# Fitting a minibinder to an ArsR family regulator

The target, a bacterial regulatory protein of the ArsR family from Pseudomonadota, had just one tryptophan. It lay on a largely helical surface, among other hydrophobic side chains and a few polar ones, and this surface was the site for a 94-residue helical minibinder.

Target sequence: MKLANIIDFQKALGDETRIRILMVIYQHQLCLCHLAHIFKLANSTLSKHLDILRRNGFIHKRKQGRFHYFYFNSAYQQQLNWLFDILADDEIIQSDQKLVKQLIAQELEHLPEIHAKENIL

Starting binder: DEAEEALDELEEETTAGLGPRKRLRQLFNIFFGFFILFNHLLFNVREAVKIGSKKALKEAKEDLESMKTVAKLMKLIFKRMKKTLKEVIKEANN

Here is the predicted structure of the unmutated complex.
Amino acid sequence: MKLANIIDFQKALGDETRIRILMVIYQHQLCLCHLAHIFKLANSTLSKHLDILRRNGFIHKRKQGRFHYFYFNSAYQQQLNWLFDILADDEIIQSDQKLVKQLIAQELEHLPEIHAKENIL
Amino acid sequence: DEAEEALDELEEETTAGLGPRKRLRQLFNIFFGFFILFNHLLFNVREAVKIGSKKALKEAKEDLESMKTVAKLMKLIFKRMKKTLKEVIKEANN
């Protein structure tokens, strides 16, 4: 890699908010509204983070129905498995995971037939 | 050199005007970004050795050179983390 690309890679992932986003979408495909709720960020701020991750190839976006969902690039599956394992005891990461699980449970309770087949929010 | 200059620019960009505690937090974030890249490159080298093709081994050689550059950057950041931690300790003792 050229030095500039090394620095760009570091800039994309050397950010606490972007690591938290990545660890959340590592386990669940989520829309912008779900991510905004979890992180309590304005949509414009969150979109900037997501664009940085997308531009650097760490995440993808797909359309399902009227919603756009974000999911990780499966080429990084082993690296994300490793990253999740080393962050497993981090209190902030654990808190984020609990909030995602609560959000999924609420969505399945209200609209179980829509989500049950695809395990998505 | 170029690596140290690039790091100086990155550090100034991310830590200018911050107190020692917030500066240290940013240095941890910078270090972690390089640490993730180092491990990503290591995964690629290990997979390329398993494949063993001429193309895969050429790419592994290039990734090892990149890992050397990343290791240098991590060492430089670690030195700055140590210096900044001494400042945090000093501030806490006042």
């Amino acid at each position: 890699m050229k030095l500039a690309n090394i620095i760009d890679f570091q800039k994309a992932l050397g950010d606490e908010t972007r690591i938290r986003i990545l660890m959340v979408i590592y386990q669940h495909q989520l829309c912008l509204c779900h991510l905004a709720h979890i992180f309590k960020l304005a949509n414009s701020t969150l979109s900037k983070h997501l664009d940085i991750l997308r531009r650097n190839g760490f995440i993808h976006k797909r359309k399902q129905g009227r919603f756009h969902y974000f999911y990780f690039n499966s080429a990084y599956q082993q690296q994300l498995n490793w990253l999740f394992d080393i962050l497993a005891d981090d209190e902030i990461i654990q808190s984020d995971q609990k909030l995602v699980k609560q959000l999924i449970a609420q969505e399945l309770e209200h609209l179980p037939e829509i989500h049950a087949k695809e395990n998505i929010l | 050199d170029e690596a140290e200059e690039a790091l100086d620019e990155l550090e100034e960009e991310t830590t200018a005007g911050l107190g020692p505690r917030k500066r240290l937090r940013q240095l941890f974030n910078i270090f972690f970004g390089f640490f993730i890249l180092f491990n990503h490159l290591l995964f690629n080298v290990r997979e390329a050795v398993k494949i063993g093709s001429k193309k895969a081994l050429k790419e592994a050689k290039e990734d090892l050179e990149s890992m050397k550059t990343v290791a240098k950057l991590m060492k430089l950041i670690f030195k700055r983390m140590k210096k900044t931690l001494k400042e945090v300790i000093k501030e806490a003792n006042n």

All structures and binding outcomes here were computed, and none was checked by experiment. The binder's second helix supplied most of the interface, including the contacts with that tryptophan, Trp82. Each mutant was made from the working design, meaning the best so far, and compared with it.

## 1. Tyrosine in place of Phe34

Phe34, in the binder's second helix, rested against the target's Ile6, Ile7 and Gln10. With tyrosine there, the binder was predicted to bind far less tightly. No reliable bound arrangement emerged, perhaps because the added hydroxyl was hard to bury beside the isoleucines. Phe34 stayed.

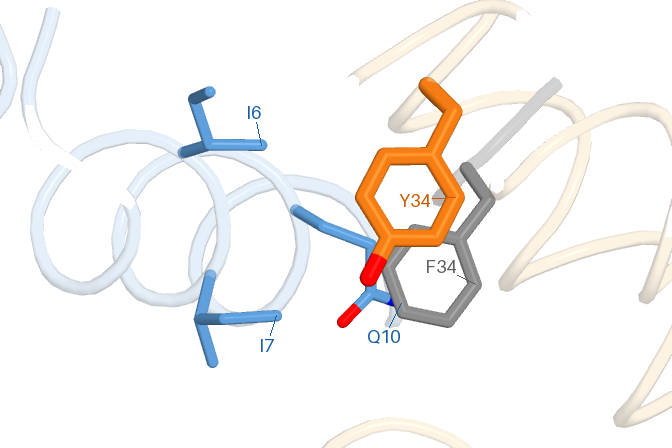
Tyrosine (orange) in place of binder Phe34 (gray), with target Ile6, Ile7 and Gln10 (blue). The close-ups each come from a single predicted structure, whose polar contacts are dashed; the description keeps to bonds found in a majority of the models.

## 2. Leucine in place of Ala3, alanine in place of Thr14

In the binder's first helix, Ala3 grazed the target's Leu3, while Thr14 had no lasting target contact. There was reason to expect stronger binding from this pair of swaps, and the mutant became the working design. The new leucine settled against target Leu3, Ala14 remained unengaged, and binder Phe32 lost touch with target Ile19 and Ile86. The longer hydrophobic side chain may have helped, but neither swap was tested alone.

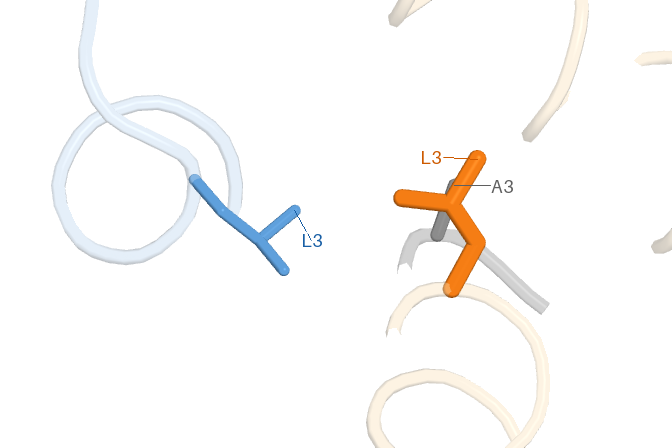
Leucine in place of binder Ala3, with target Leu3.

## 3. Histidine in place of Asn29

Asn29, in the binder's second helix, lay against target Glu16. With histidine in place, the binder plausibly bound worse, according to the prediction, so Asn29 stayed. The ring still met Glu16, while binder Arg25 lost its close packing there but kept its salt bridge. This small shift offered no clear explanation.

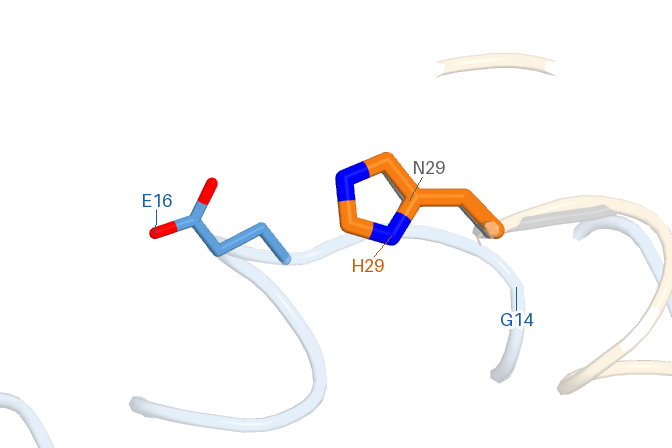
Histidine in place of binder Asn29, with target Gly14 and Glu16.

## 4. Asparagine in place of Ile30, valine in place of Phe34

On the same helix, Ile30 made a backbone hydrogen bond to target Gln10, and Phe34 covered target Ile6, Ile7 and Gln10. The swaps greatly weakened predicted binding and were dropped. The binder could not be placed on the target with confidence. Lost hydrophobic surface was a likely cause, though the blame could not be divided.

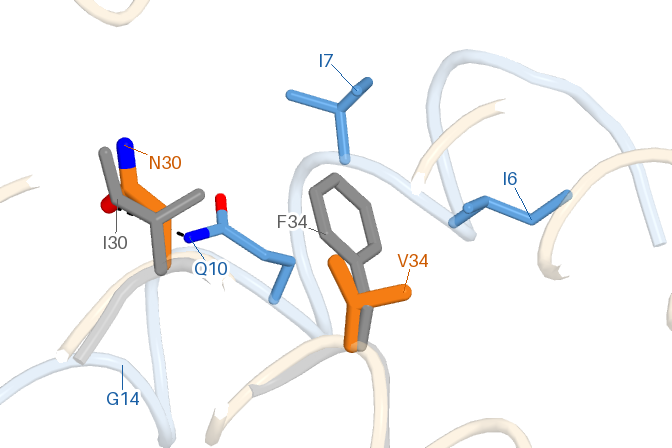
Asparagine and valine in place of binder Ile30 and Phe34, with target Ile6, Ile7, Gln10 and Gly14.

## 5. Valine in place of Leu10

Leu10, in the binder's first helix, leaned on the target's Gln10 and Lys11. With valine, the modelled binder appeared to bind more tightly, and the swap was carried forward. Val10 met target Ile7 instead, and binder Ala6 also gained contact with it. A hydrophobic partner probably suited this position better than the polar ones had.

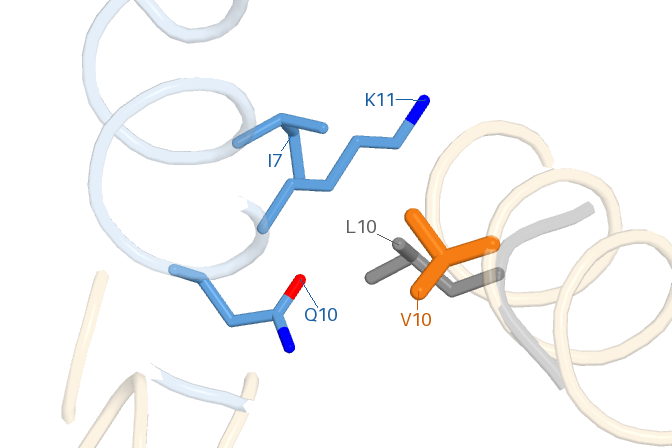
Valine in place of binder Leu10, with target Ile7, Gln10 and Lys11.

## 6. Phenylalanine in place of Ile36

Ile36, midway along the binder's second helix, nestled among the target's Phe9, Leu13, Trp82 and Leu83. Phenylalanine was expected to make binding weaker and was not kept. The ring retained Phe9 and Leu13 but traded Trp82 and Leu83 for target Tyr76, Gln79 and Leu80. It may have crowded binder His40, which lost its packing against Phe9 and Gln79, though it gained a hydrogen bond to the latter.

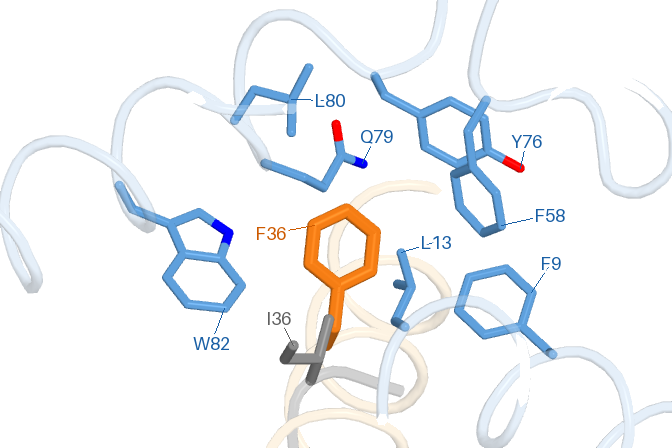
Phenylalanine in place of binder Ile36, with target residues including Phe9, Leu13, Tyr76 and Trp82.

## 7. Methionine in place of Ile36

Binder Ile36, in that same hydrophobic pocket, was next exchanged for an unbranched side chain. With methionine in place, the binder was computed to bind far worse, and isoleucine stayed. Methionine kept the target's Leu13, Trp82 and Leu83 and reached Leu80, but lost Phe9. Hydrophobicity alone seemed insufficient, perhaps because a flexible chain costs more to hold still.

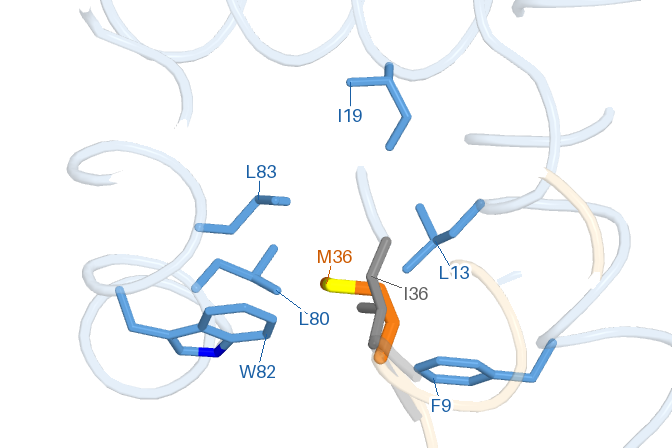
Methionine in place of binder Ile36, with target Phe9, Leu13, Ile19, Leu80, Trp82 and Leu83.

## 8. Threonine in place of Ile36

This swap preserved the branching of binder Ile36 but put a smaller, polar side chain in its pocket. It sharply weakened predicted binding and was discarded. Threonine touched target Phe9, Leu13 and Trp82 but missed Leu83, and the salt bridge from binder Arg25 to target Glu16 disappeared. The pocket was probably underfilled and a poor home for a hydroxyl.

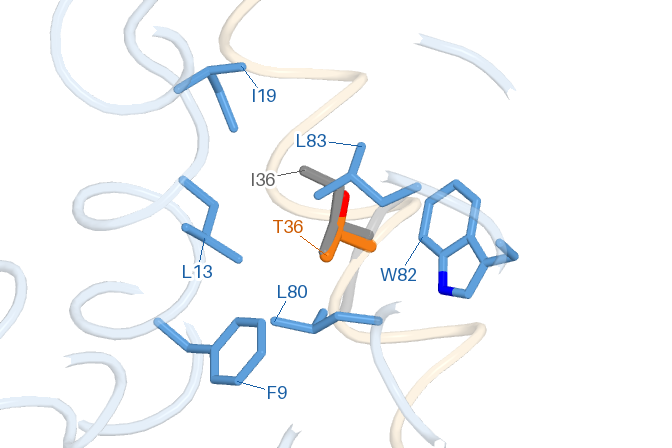
Threonine in place of binder Ile36, with target Phe9, Leu13, Ile19, Leu80, Trp82 and Leu83.

## 9. Glycine in place of Ala16

Ala16 sat in a binder loop, without any persistent target contact. With glycine, the modelled binder appeared to bind less tightly, so alanine remained. Glycine made no stable contact either, leaving the result unexplained at the interface. Its backbone freedom may have loosened the link between the first two helices.

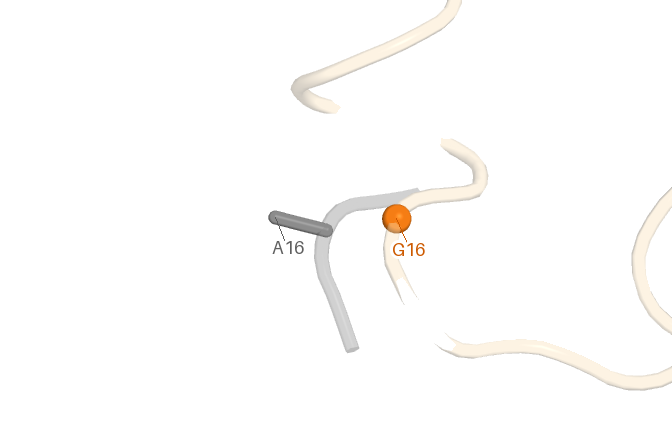
Glycine in place of binder Ala16, with no target residue near enough to show.

## 10. Tryptophan in place of His40

His40, in the binder's second helix, touched the target's Phe9, Tyr76 and Gln79. There was reason to expect that tryptophan made binding stronger, and it joined the working design. It kept those partners and added target Phe58 and Leu80, suggesting that a larger, less polar ring filled this aromatic-rich hollow better. Binder Asn44 also gained a hydrogen bond to Gln79, and binder Ile30 came to rest on target Gln10.

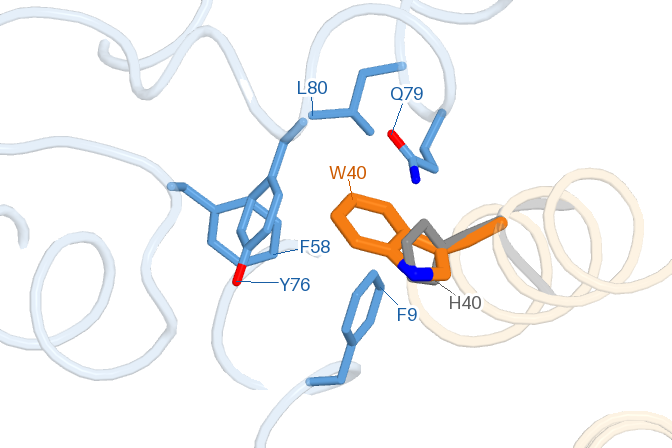
Tryptophan in place of binder His40, with target Phe9, Phe58, Tyr76, Gln79 and Leu80.

## 11. Tyrosines in place of Leu37 and Leu41

In the binder's second helix, Leu37 contacted target Met1, Ile6 and Phe9, while Leu41 only brushed Met1. With both tyrosines in place, the prediction pointed to worse binding, and the leucines stayed. Tyr37 lost Met1, Tyr41 found no steady partner, and binder Ser66 lost its hydrogen bond to the Met1 backbone. Either ring, or both, may have displaced the target's amino terminus.

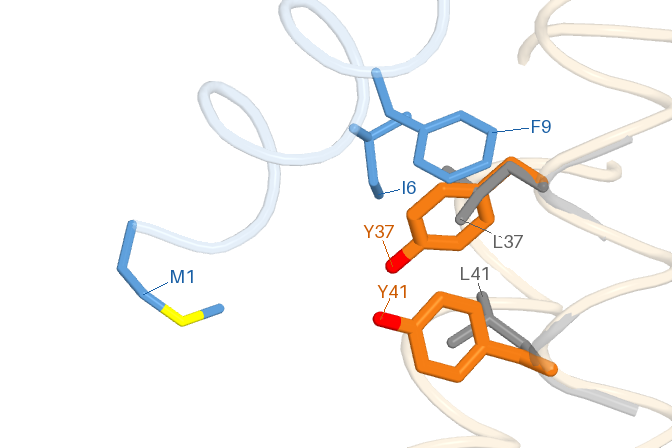
Tyrosines in place of binder Leu37 and Leu41, with target Met1, Ile6 and Phe9.

## 12. Phenylalanine in place of Trp40

Binder Trp40 lay among the target's Phe9, Phe58, Tyr76, Gln79 and Leu80. Phenylalanine had essentially no effect on predicted binding, and the working design kept tryptophan. The smaller ring held all those partners except Phe58, which suggested that a hydrophobic aromatic mattered more than that extra reach.

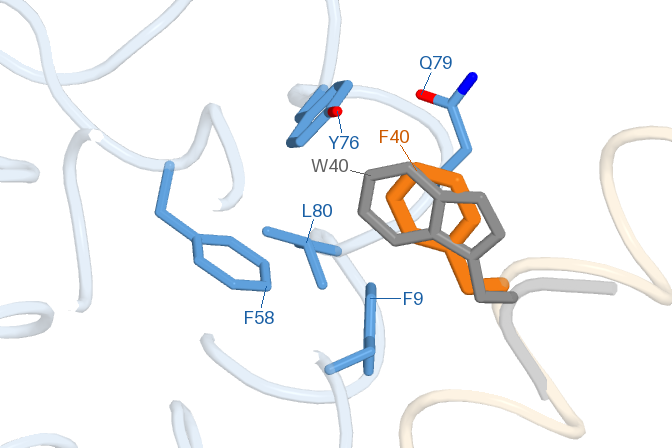
Phenylalanine in place of binder Trp40, with target Phe9, Phe58, Tyr76, Gln79 and Leu80.

## 13. Phenylalanine in place of Leu41

Binder Leu41 made only glancing contact with target Met1. With phenylalanine, the binder was predicted to bind less tightly, and the swap was dropped. The ring engaged Met1 more fully, while binder Trp40 lost target Phe58. Since the previous mutant had tolerated losing Phe58, the contacts did not settle the cause, though the added bulk may have fitted poorly.

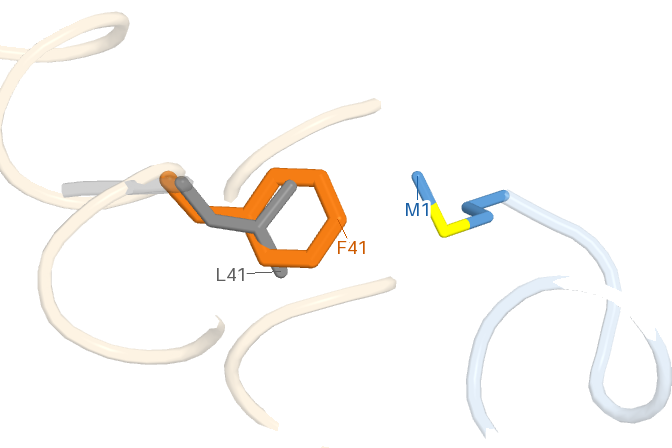
Phenylalanine in place of binder Leu41, with target Met1.

## 14. Histidine in place of Arg25

Arg25, early in the binder's second helix, formed a salt bridge with target Glu16. Histidine was expected to leave binding about the same, so arginine stayed. His25 hydrogen-bonded to Glu16, while binder Asn29 lost its contact there. One polar interaction apparently stood in for another.

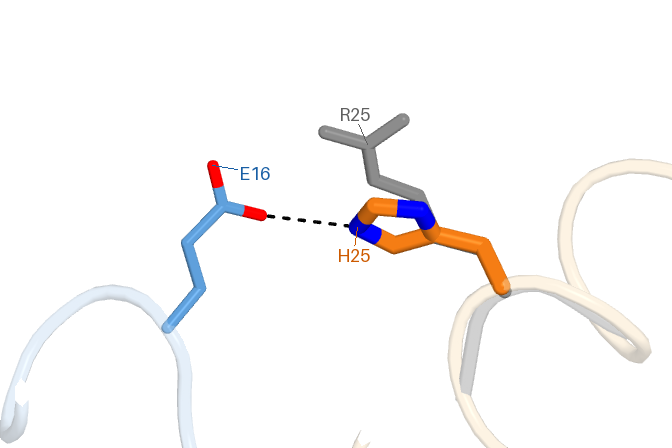
Histidine in place of binder Arg25, with target Glu16.

## 15. Leucine in place of Phe32, phenylalanine in place of Leu37

On that helix, Phe32 touched target Leu83, and Leu37 met target Met1, Ile6 and Phe9. With both swaps in place, the modelled binder plausibly bound worse, and neither was kept. Leu32 had no lasting contact, whereas Phe37 retained the old partners. Lost reach at position 32 was a reasonable suspect, but no mutant isolated it.

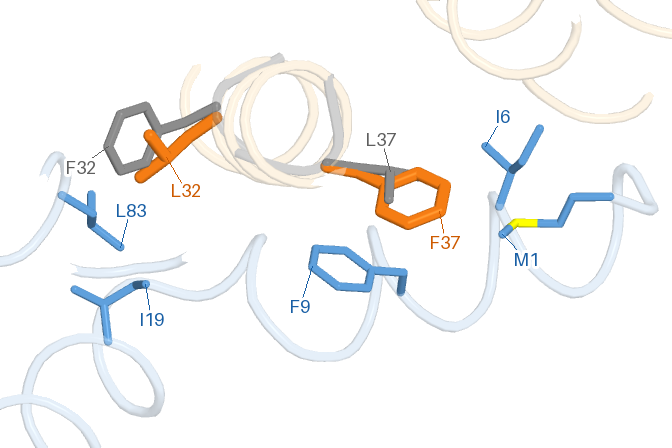
Leucine and phenylalanine in place of binder Phe32 and Leu37, with target Met1, Ile6, Phe9, Ile19 and Leu83.

## 16. Leucine in place of Ile30

Binder Ile30 rested on target Gln10. Its isomer leucine weakened predicted binding, so isoleucine remained. Leu30 only skimmed the target's Gln10 and Gly14, suggesting that branching next to the backbone gave the closer fit.

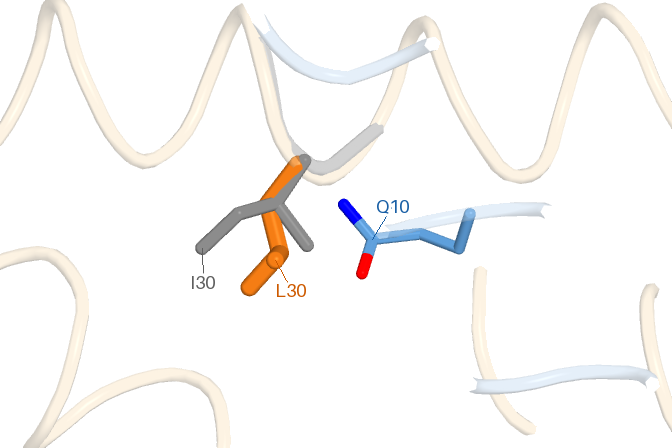
Leucine in place of binder Ile30, with target Gln10.

## What the target wanted

The best design was mutant 10, which carried Leu3, Val10, Ala14 and Trp40. Its interface was modelled with confidence, and it was predicted to bind far better than the starting binder.

Final binder: DELEEALDEVEEEATAGLGPRKRLRQLFNIFFGFFILFNWLLFNVREAVKIGSKKALKEAKEDLESMKTVAKLMKLIFKRMKKTLKEVIKEANN

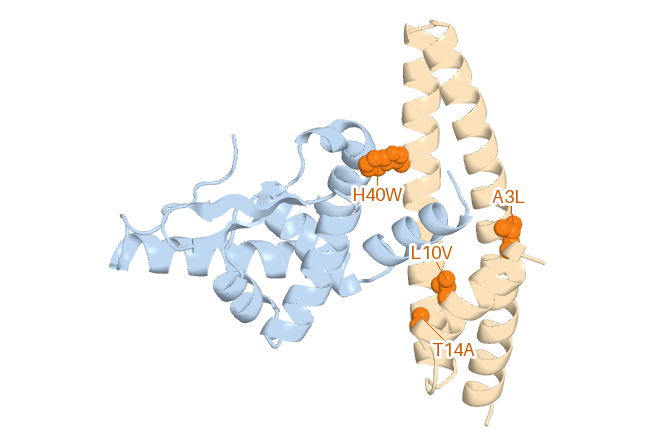
The final complex, with the target in pale blue, the binder in pale orange and side chains that differ from the start as orange spheres.

The predictions favored a closely fitted hydrophobic face on the binder's second helix. That meant phenylalanine at 34 against target Ile6 and Ile7, isoleucine at 36 in the pocket beside target Trp82, and tryptophan or phenylalanine at 40 reaching target Tyr76 and Leu80. Around this core they favored isoleucine at binder position 30, valine at 10, the pairing of Leu3 with Ala14, and arginine or histidine at 25 as a polar partner for target Glu16.

They disfavored tyrosine at binder position 34, a bulkier, more flexible or polar side chain at 36, histidine at 29, phenylalanine at 41 and glycine in the loop at 16. The case for keeping binder Phe32 and Leu37 was less certain, because it rested on paired swaps.